Researcher: The target is a DUF2158 domain-containing protein from Pseudomonas.

Target sequence: MNRKFKKGDVVTFVKGQVVRKSKSGKVVNDGQQMTVGDPGPINLGGHVGAVHLPDNFVDMVGCTWTDTNGKRALAKFLESELHLSSV

Starting nanobody: QVQLVESGGGLVQAGGSLRLSCAASGRTFSVLPMGWFRQAPGKEREFVAVVNSNGRNTDYAHSVKGRFTISRDNAKNTVYLQMNSLKPEDTAVYYCAVFVPDYDGNLDIYWGQGTQVTVSS

Here is the predicted structure of the unmutated complex.
């Protein structure tokens, strides 16, 4: 098991390093608790416009939570932005 | 914030060589793909080369294959472009690029300020 997180882990977002933004306007607040859905790695390879990026597997994870409107939210994070939550 | 600073451009005779460097400031660039683009006067910015985060997978524009080599040194947060057998048509401003995923997983491209390469005949 070489992954930092596994599906089902409860993790906490740590804001305060590089702030990444979403074109969708998605905001993730510091301290947001989430559940790991896709433990990664995530492949950033593919097409960006006319550019073909080669395979690039990155230590990123897909996480889900219930937002303040009661809707399911989804976002992708670098492992360095997350800590395993304490119970 | 992300900052990319290119260096190593200049004036060179056709057939010569130059090595471009791009120093990245900030964190976690060792996990992201990086590359080089160029823009000649009156033309659109065009792809030159890309390297994945561990440095093992690369791709090149057809016009530079066999002459240019991209590499990276993650300990120094630096990406390089070795340009050999330079031709006058390689004359352009060369831009360093990093491909940064947003929270939706879409990639944005962050650009450097560029460095001028001029190849005289």
């Amino acid at each position: 098991m070489n992954r930092k997180f596994k599906k089902g882990d409860v993790v906490t977002f740590v804001k305060g390093q590089v702030v990444r933004k979403s074109k969708s306007g998605k905001v993730v607040n510091d301290g947001q608790q989430m559940t790991v859905g896709d433990p990664g790695p995530i492949n950033l390879g593919g097409h960006v416009g006319a550019v073909h990026l080669p395979d690039n597997f990155v230590d990123m994870v897909g996480c889900t939570w219930t937002d303040t409107n009661g809707k399911r939210a989804l976002a992708k994070f670098l492992e360095s932005e997350l800590h395993l939550s304490s119970v | 914030q992300v900052q990319l600073v290119e260096s190593g451009g200049g004036l060179v005779q056709a057939g010569g060589s130059l090595r471009l460097s791009c120093a990245a400031s900030g964190r976690t660039f060792s996990v992201l793909p990086m590359g080089w683009f160029r823009q000649a006067p009156g033309k659109e910015r065009e792809f030159v080369a890309v390297v994945n985060s561990n440095g093992r997978n690369t791709d090149y524009a057809h016009s530079v294959k066999g002459r240019f080599t991209i590499s990276r040194d993650n300990a120094k947060n630096t990406v390089y472009l070795q340009m050999n057998s330079l031709k006058p048509e390689d004359t352009a401003v060369y831009y360093c690029a990093v491909f940064v995923p947003d929270y939706d997983g879409n990639l944005d491209i962050y650009w450097g300020q560029g460095t001028q390469v001029t190849v005289s005949s």

Modeller: All structures and binding effects discussed here are computed, not measured.

Researcher: Numbering each chain sequentially, say we engineer R27→L into the binder's CDR1, where arginine only grazes target Q17. Is the prediction a gain, a loss or no real change?

Modeller: No real change in predicted binding. Leucine rests against target V18, apparently trading one peripheral contact for another. The starting design remains the baseline.

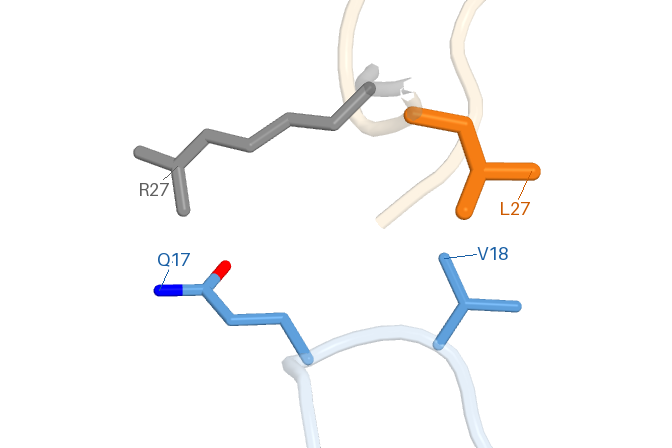
R27→L beside target Q17 and V18, with the old side chain gray, the new one orange and target residues blue. In every panel, a dashed line is a polar contact in that particular model; some don't hold up in repeat predictions, and the text doesn't count them.

Researcher: In the binder's CDR3, D104 hydrogen-bonds to target S22 and S24 and forms a salt bridge with K26. Is binding lost with D104→F?

Modeller: No, it's predicted to hold. The ring lies against target S22, K26, V27, V28 and A75, so nonpolar contact may compensate for the lost polar bonds. The baseline stays.

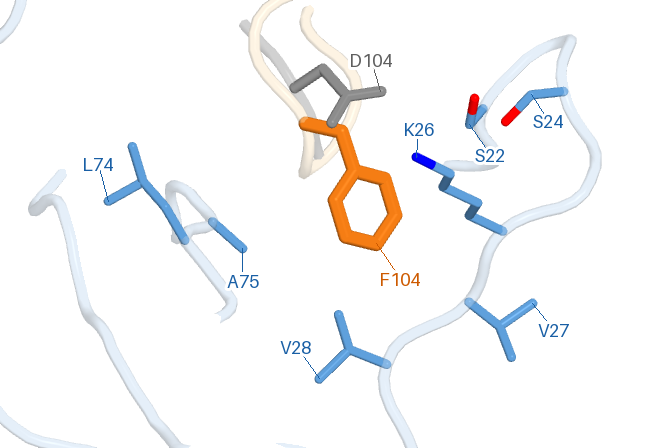
D104→F with target S22, S24, K26, V27, V28, L74 and A75.

Researcher: In CDR2, binder N52 hydrogen-bonds to the target's D55 backbone and touches N56, while binder S53 bonds to N56 through both backbone and side chain. Is the N52→S + S53→G mutant stronger than the baseline?

Modeller: Yes, stronger in the model, and it becomes the baseline. S52 still touches target N56, and G53 keeps the backbone bond. Binder V31 gains a backbone bond to N56, and P33 reaches target L53. Smaller residues may let the loops settle closer, though neither substitution can be credited alone.

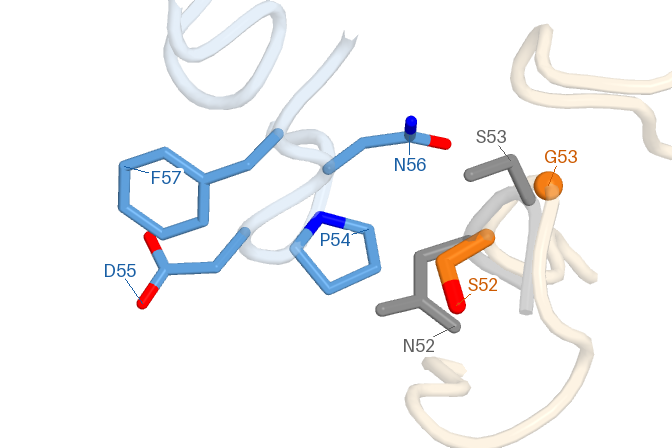
N52→S + S53→G with target P54, D55, N56 and F57.

Researcher: Binder F29, in CDR1, has no consistent contact with the target. Suppose we make F29→L: gain, loss or no real change?

Modeller: No real change is predicted. Leucine makes no lasting contact either, which probably explains it, although neighboring T28 picks up target L78. We keep F29.

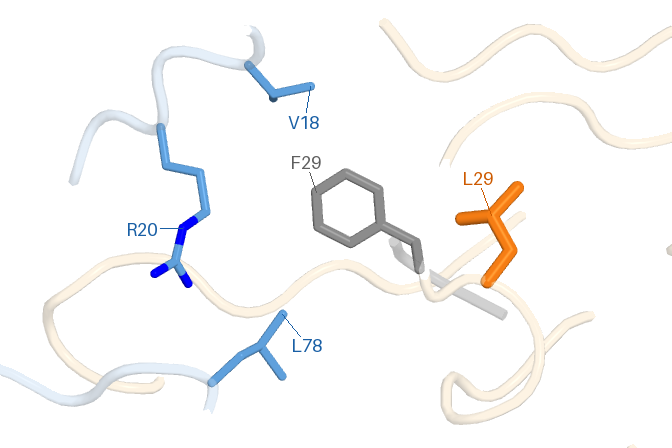
F29→L with target V18, R20 and L78.

Researcher: Binder D102, in CDR3, touches target S22 and hydrogen-bonds to R20 and the K23 backbone. Does D102→N cost us binding?

Modeller: No, predicted binding improves, and this is the new baseline. Asparagine only brushes target K21, L74 and A75, so its own contacts don't explain the gain. The interface shifts: binder P101 leaves target L44 and M60, V2 and R27 meet target V19, and T28 forms a backbone bond with target Q17. Removing the charge may favor a different loop arrangement.

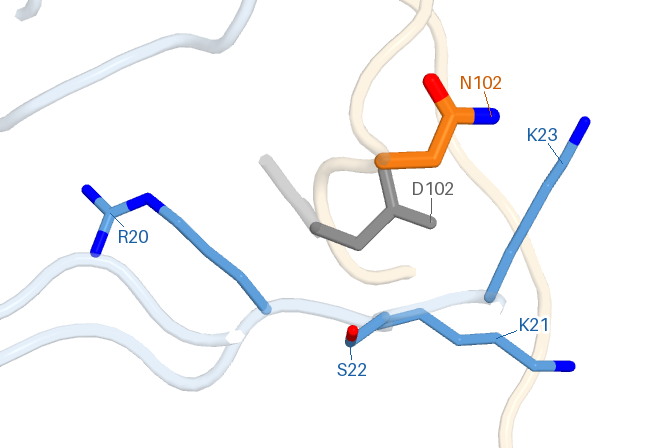
D102→N with target R20, K21, S22 and K23.

Researcher: Binder D104 now shares a backbone hydrogen bond with target L74. Is the D104→Q mutant a stronger binder?

Modeller: No, it's predicted to be weaker, so D104 stays. Glutamine finds no stable partner, and the backbone bonds from binder G105 to target L74 and binder I109 to target K21 disappear. Unlike phenylalanine on the earlier baseline, it seems to offer nothing in exchange.

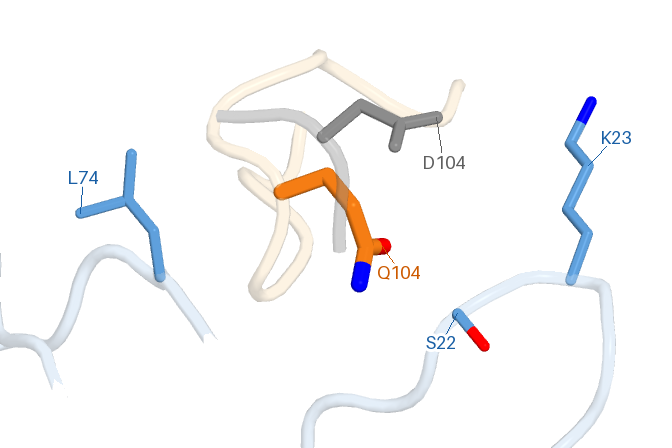
D104→Q with target S22, K23 and L74.

Researcher: Binder S52 sits against target N56. Say we introduce S52→R. Gain, loss or no real change?

Modeller: A large predicted loss, and we keep serine. The mutant has no reliable bound arrangement, so I can't describe new contacts. Arginine is plausibly too long for a spot this close to the target's P54–N56 loop.

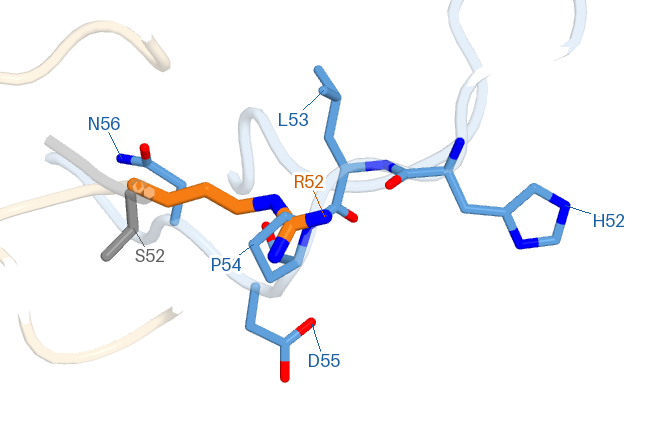
S52→R laid onto the earlier design's pose, with target H52, L53, P54, D55 and N56.

Researcher: Binder V31 touches target V58 and bonds to N56 through its backbone. Binder Y103 contacts target S22, K26, V28 and W65, with a backbone bond to L74. Is binding lost with V31→I + Y103→P?

Modeller: Yes, computed binding declines, and neither is kept. I31 retains valine's contacts and adds target L78. P103 touches target R20, K26 and V28 but loses the L74 bond. Proline lacks both an aromatic ring and a backbone NH, making it the likelier culprit, but the pair doesn't prove that.

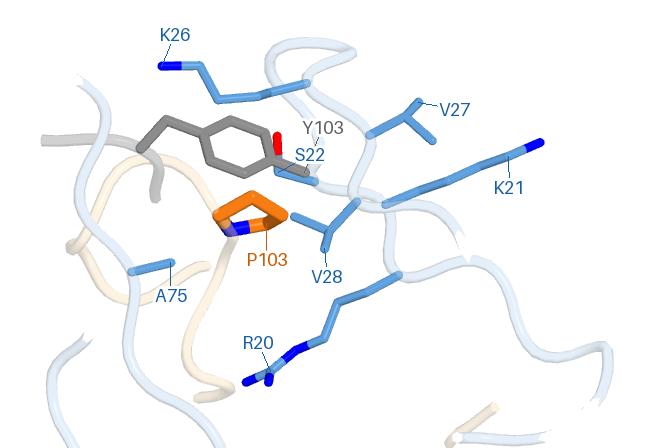
Y103→P with target R20, K21, S22, K26, V27, V28 and A75.

Researcher: Binder T28 has its backbone bond with target Q17, and F99, in CDR3, lies against target V48 and L53. Does T28→S + F99→L bind more strongly than the baseline?

Modeller: No, it's predicted to be far weaker, with no trustworthy placement on the target. Leucine may fail to cover the hydrophobic patch that phenylalanine does, though T28→S could contribute too. Both are dropped.

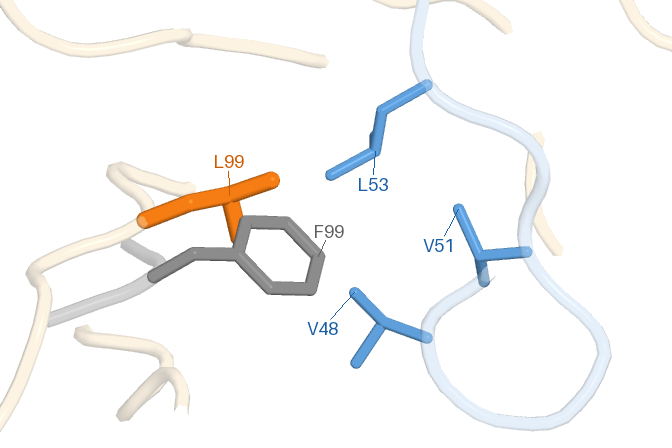
F99→L with target V48, V51 and L53.

Researcher: Binder D108, in CDR3, rests against target K21. With D108→N, should we expect a gain, a loss or no real change?

Modeller: A loss is expected, so D108 stays. Asparagine only skims target K23, and the binder's N-terminus and CDR1 lose contacts with target Q17, V18 and V19. A negative charge probably suits this spot beside the lysines, even though position 102 does better without one.

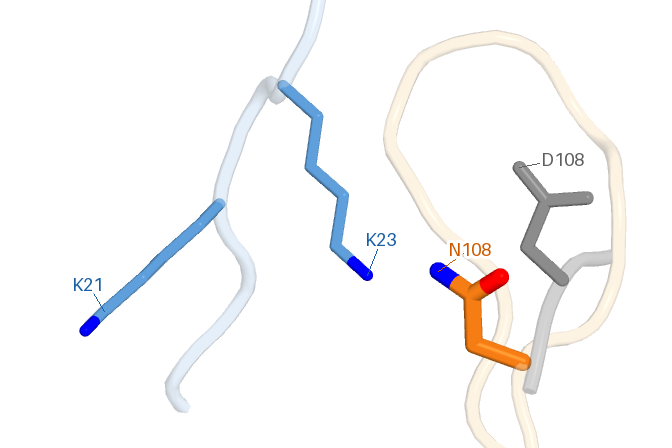
D108→N with target K21 and K23.

Researcher: Binder P101 touches target V18 and R20 and has a backbone bond with K21. Binder L107 contacts target L44 and V48. Is binding lost with P101→Q + L107→N?

Modeller: Yes, it declines in the prediction, and the baseline stands. Q101 lies against target K76 instead, N107 keeps only V48, and binder G105 loses its bond to K76. Losing proline's rigidity or leucine's hydrophobic surface could each be responsible.

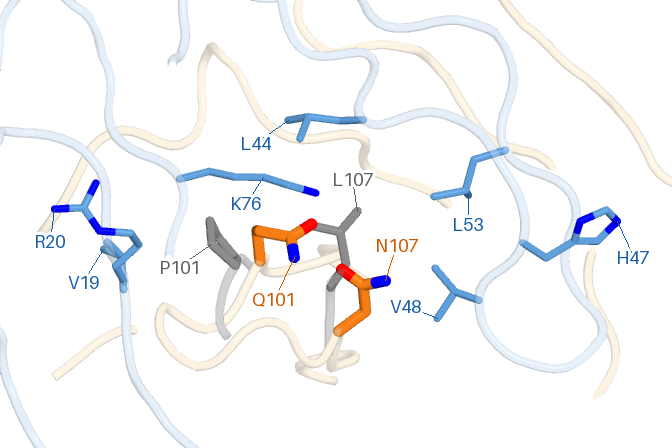
P101→Q + L107→N with target V19, R20, L44, H47, V48, L53 and K76.

Researcher: Binder G105, in CDR3, makes backbone hydrogen bonds to target L74 and K76. Is G105→F a stronger binder?

Modeller: No, it's modelled as equivalent, so we keep glycine. The ring lies along target L74, A75 and K76, and that packing may roughly offset the hydrogen bonds it replaces.

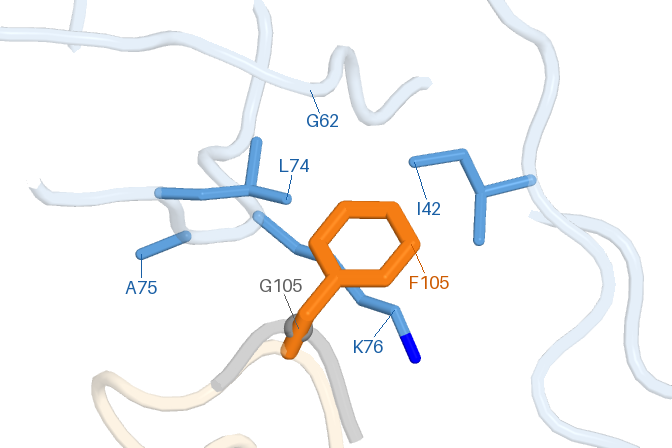
G105→F with target I42, G62, L74, A75 and K76.

Researcher: Binder V31 still contacts target N56 and V58, and Y103 still contacts target S22, K26, V28, W65 and L74. Say we engineer V31→S + Y103→F. Gain, loss or no real change?

Modeller: A predicted loss, so the pair is dropped. S31 keeps the backbone bond to target N56 but loses V58. F103 meets target R20, K26, V28, A75 and F77. The missing valine contact could matter, but this mutant alone can't separate the substitutions.

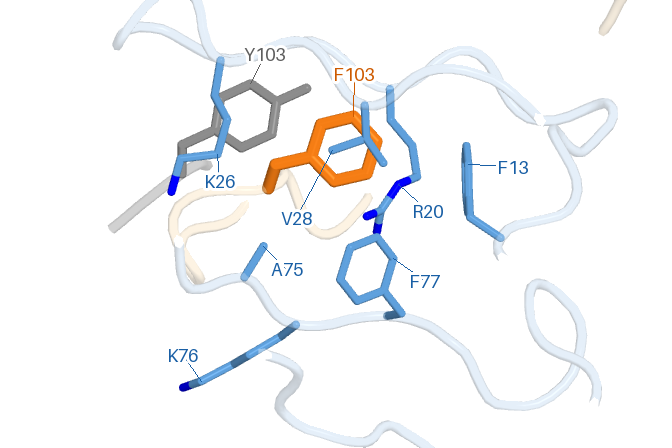
Y103→F with target F13, R20, K26, V28, A75, K76 and F77.

Researcher: Binder V100, in CDR3, nestles against target V19, R20 and K21. Does binding suffer with V100→Y?

Modeller: Yes, it's predicted to fall, and valine stays. Tyrosine touches target V18 and R20, while binder V2, R27 and T28 lose their contacts with target V19 and Q17. The larger ring may push that loop aside.

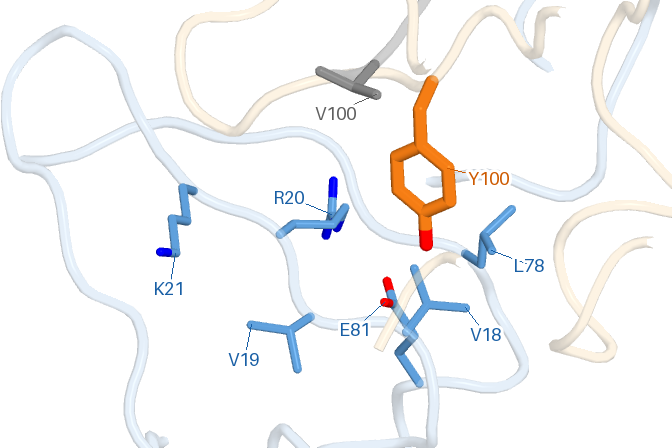
V100→Y with target V18, V19, R20, K21, L78 and E81.

Researcher: Binder N106 hardly reaches target K76, while L107 contacts target L44 and V48. Is N106→D + L107→M stronger than the baseline?

Modeller: No, the two are computed to be about equal, and the baseline stays. D106 has no persistent partner, and M107 keeps both of leucine's contacts. That fits a need for hydrophobic bulk at 107, with some freedom of shape.

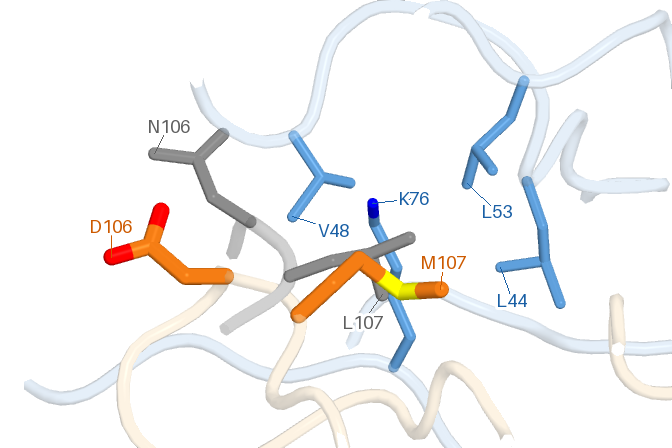
N106→D + L107→M with target L44, V48, L53 and K76.

Researcher: Suppose we make Y103→F alone, where the binder's tyrosine touches target S22, K26, V28 and W65 and bonds to the L74 backbone. Gain, loss or no real change?

Modeller: A predicted gain, and it becomes the baseline. F103 sits among target R20, K21, K26, V27, V28 and F77, with a backbone bond to S22. Binder P101 regains its R20 bond and L44 contact. Without the hydroxyl, the ring may fit better among these nonpolar groups and the aliphatic stems of arginine and lysine. This also points to V31→S as the cause of the earlier pair's loss.

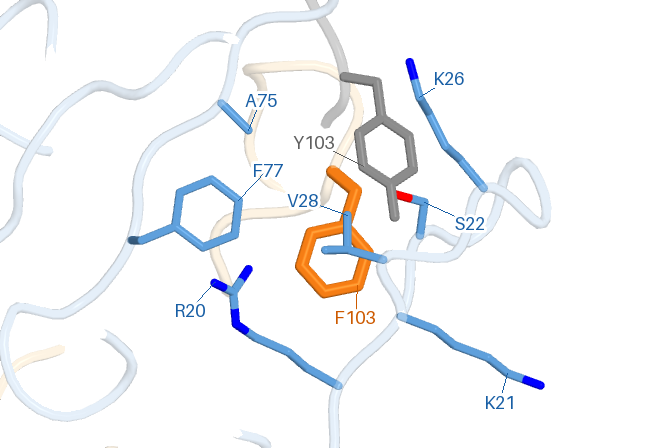
Y103→F with target R20, K21, S22, K26, V28, A75 and F77.

Researcher: Binder S52 touches target N56, and F103 has the contacts you just described. Is binding lost with S52→N + F103→Y?

Modeller: Yes, modelled binding declines, so neither is kept. N52 recovers its bond to the target's D55 backbone, and binder D104 forms a salt bridge with target K26. But Y103 loses target K21 and the S22 bond, and binder D108 loses its bond to target K23. Restoring the hydroxyl may be enough to explain the drop, leaving asparagine's share unclear.

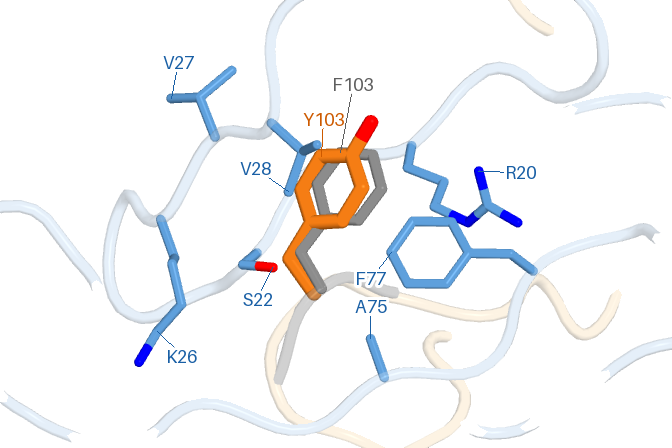
F103→Y with target R20, S22, K26, V27, V28, A75 and F77.

Researcher: Which design is best overall?

Modeller: The one carrying N52→S + S53→G + D102→N + Y103→F. It is predicted to bind far better than the starting nanobody, with a confidently modelled interface.

Final sequence: QVQLVESGGGLVQAGGSLRLSCAASGRTFSVLPMGWFRQAPGKEREFVAVVSGNGRNTDYAHSVKGRFTISRDNAKNTVYLQMNSLKPEDTAVYYCAVFVPNFDGNLDIYWGQGTQVTVSS

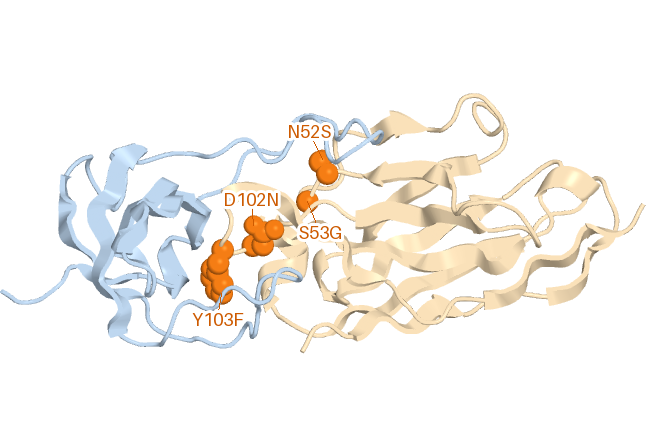
The final complex, with the target pale blue, the binder pale orange and side chains that differ from the start as orange spheres.

Researcher: What does this target want from a binder?

Modeller: The predictions favor hydrophobic cover for target L44, V48, V51 and L53, supplied by binder P33, F37, F47, F99, P101, L107 and I109. Methionine appears acceptable at 107. Around target N56 and V58, they favor small residues at binder 52 and 53, backbone hydrogen bonds from 31 and 53, and a nonpolar side chain at 31.

Along the target's basic R20–K26 loop, they favor phenylalanine at binder 103, reaching V27, V28 and F77, with compact valine at 100. Charge depends on position: neutral asparagine does better at 102, while aspartate beats asparagine at 108 and glutamine at 104.

They argue against arginine at 52, tyrosine at 100 and serine at 31. Proline at 103, leucine at 99, glutamine at 101 and asparagine at 107 are also suspect, though each appears only in a paired mutant.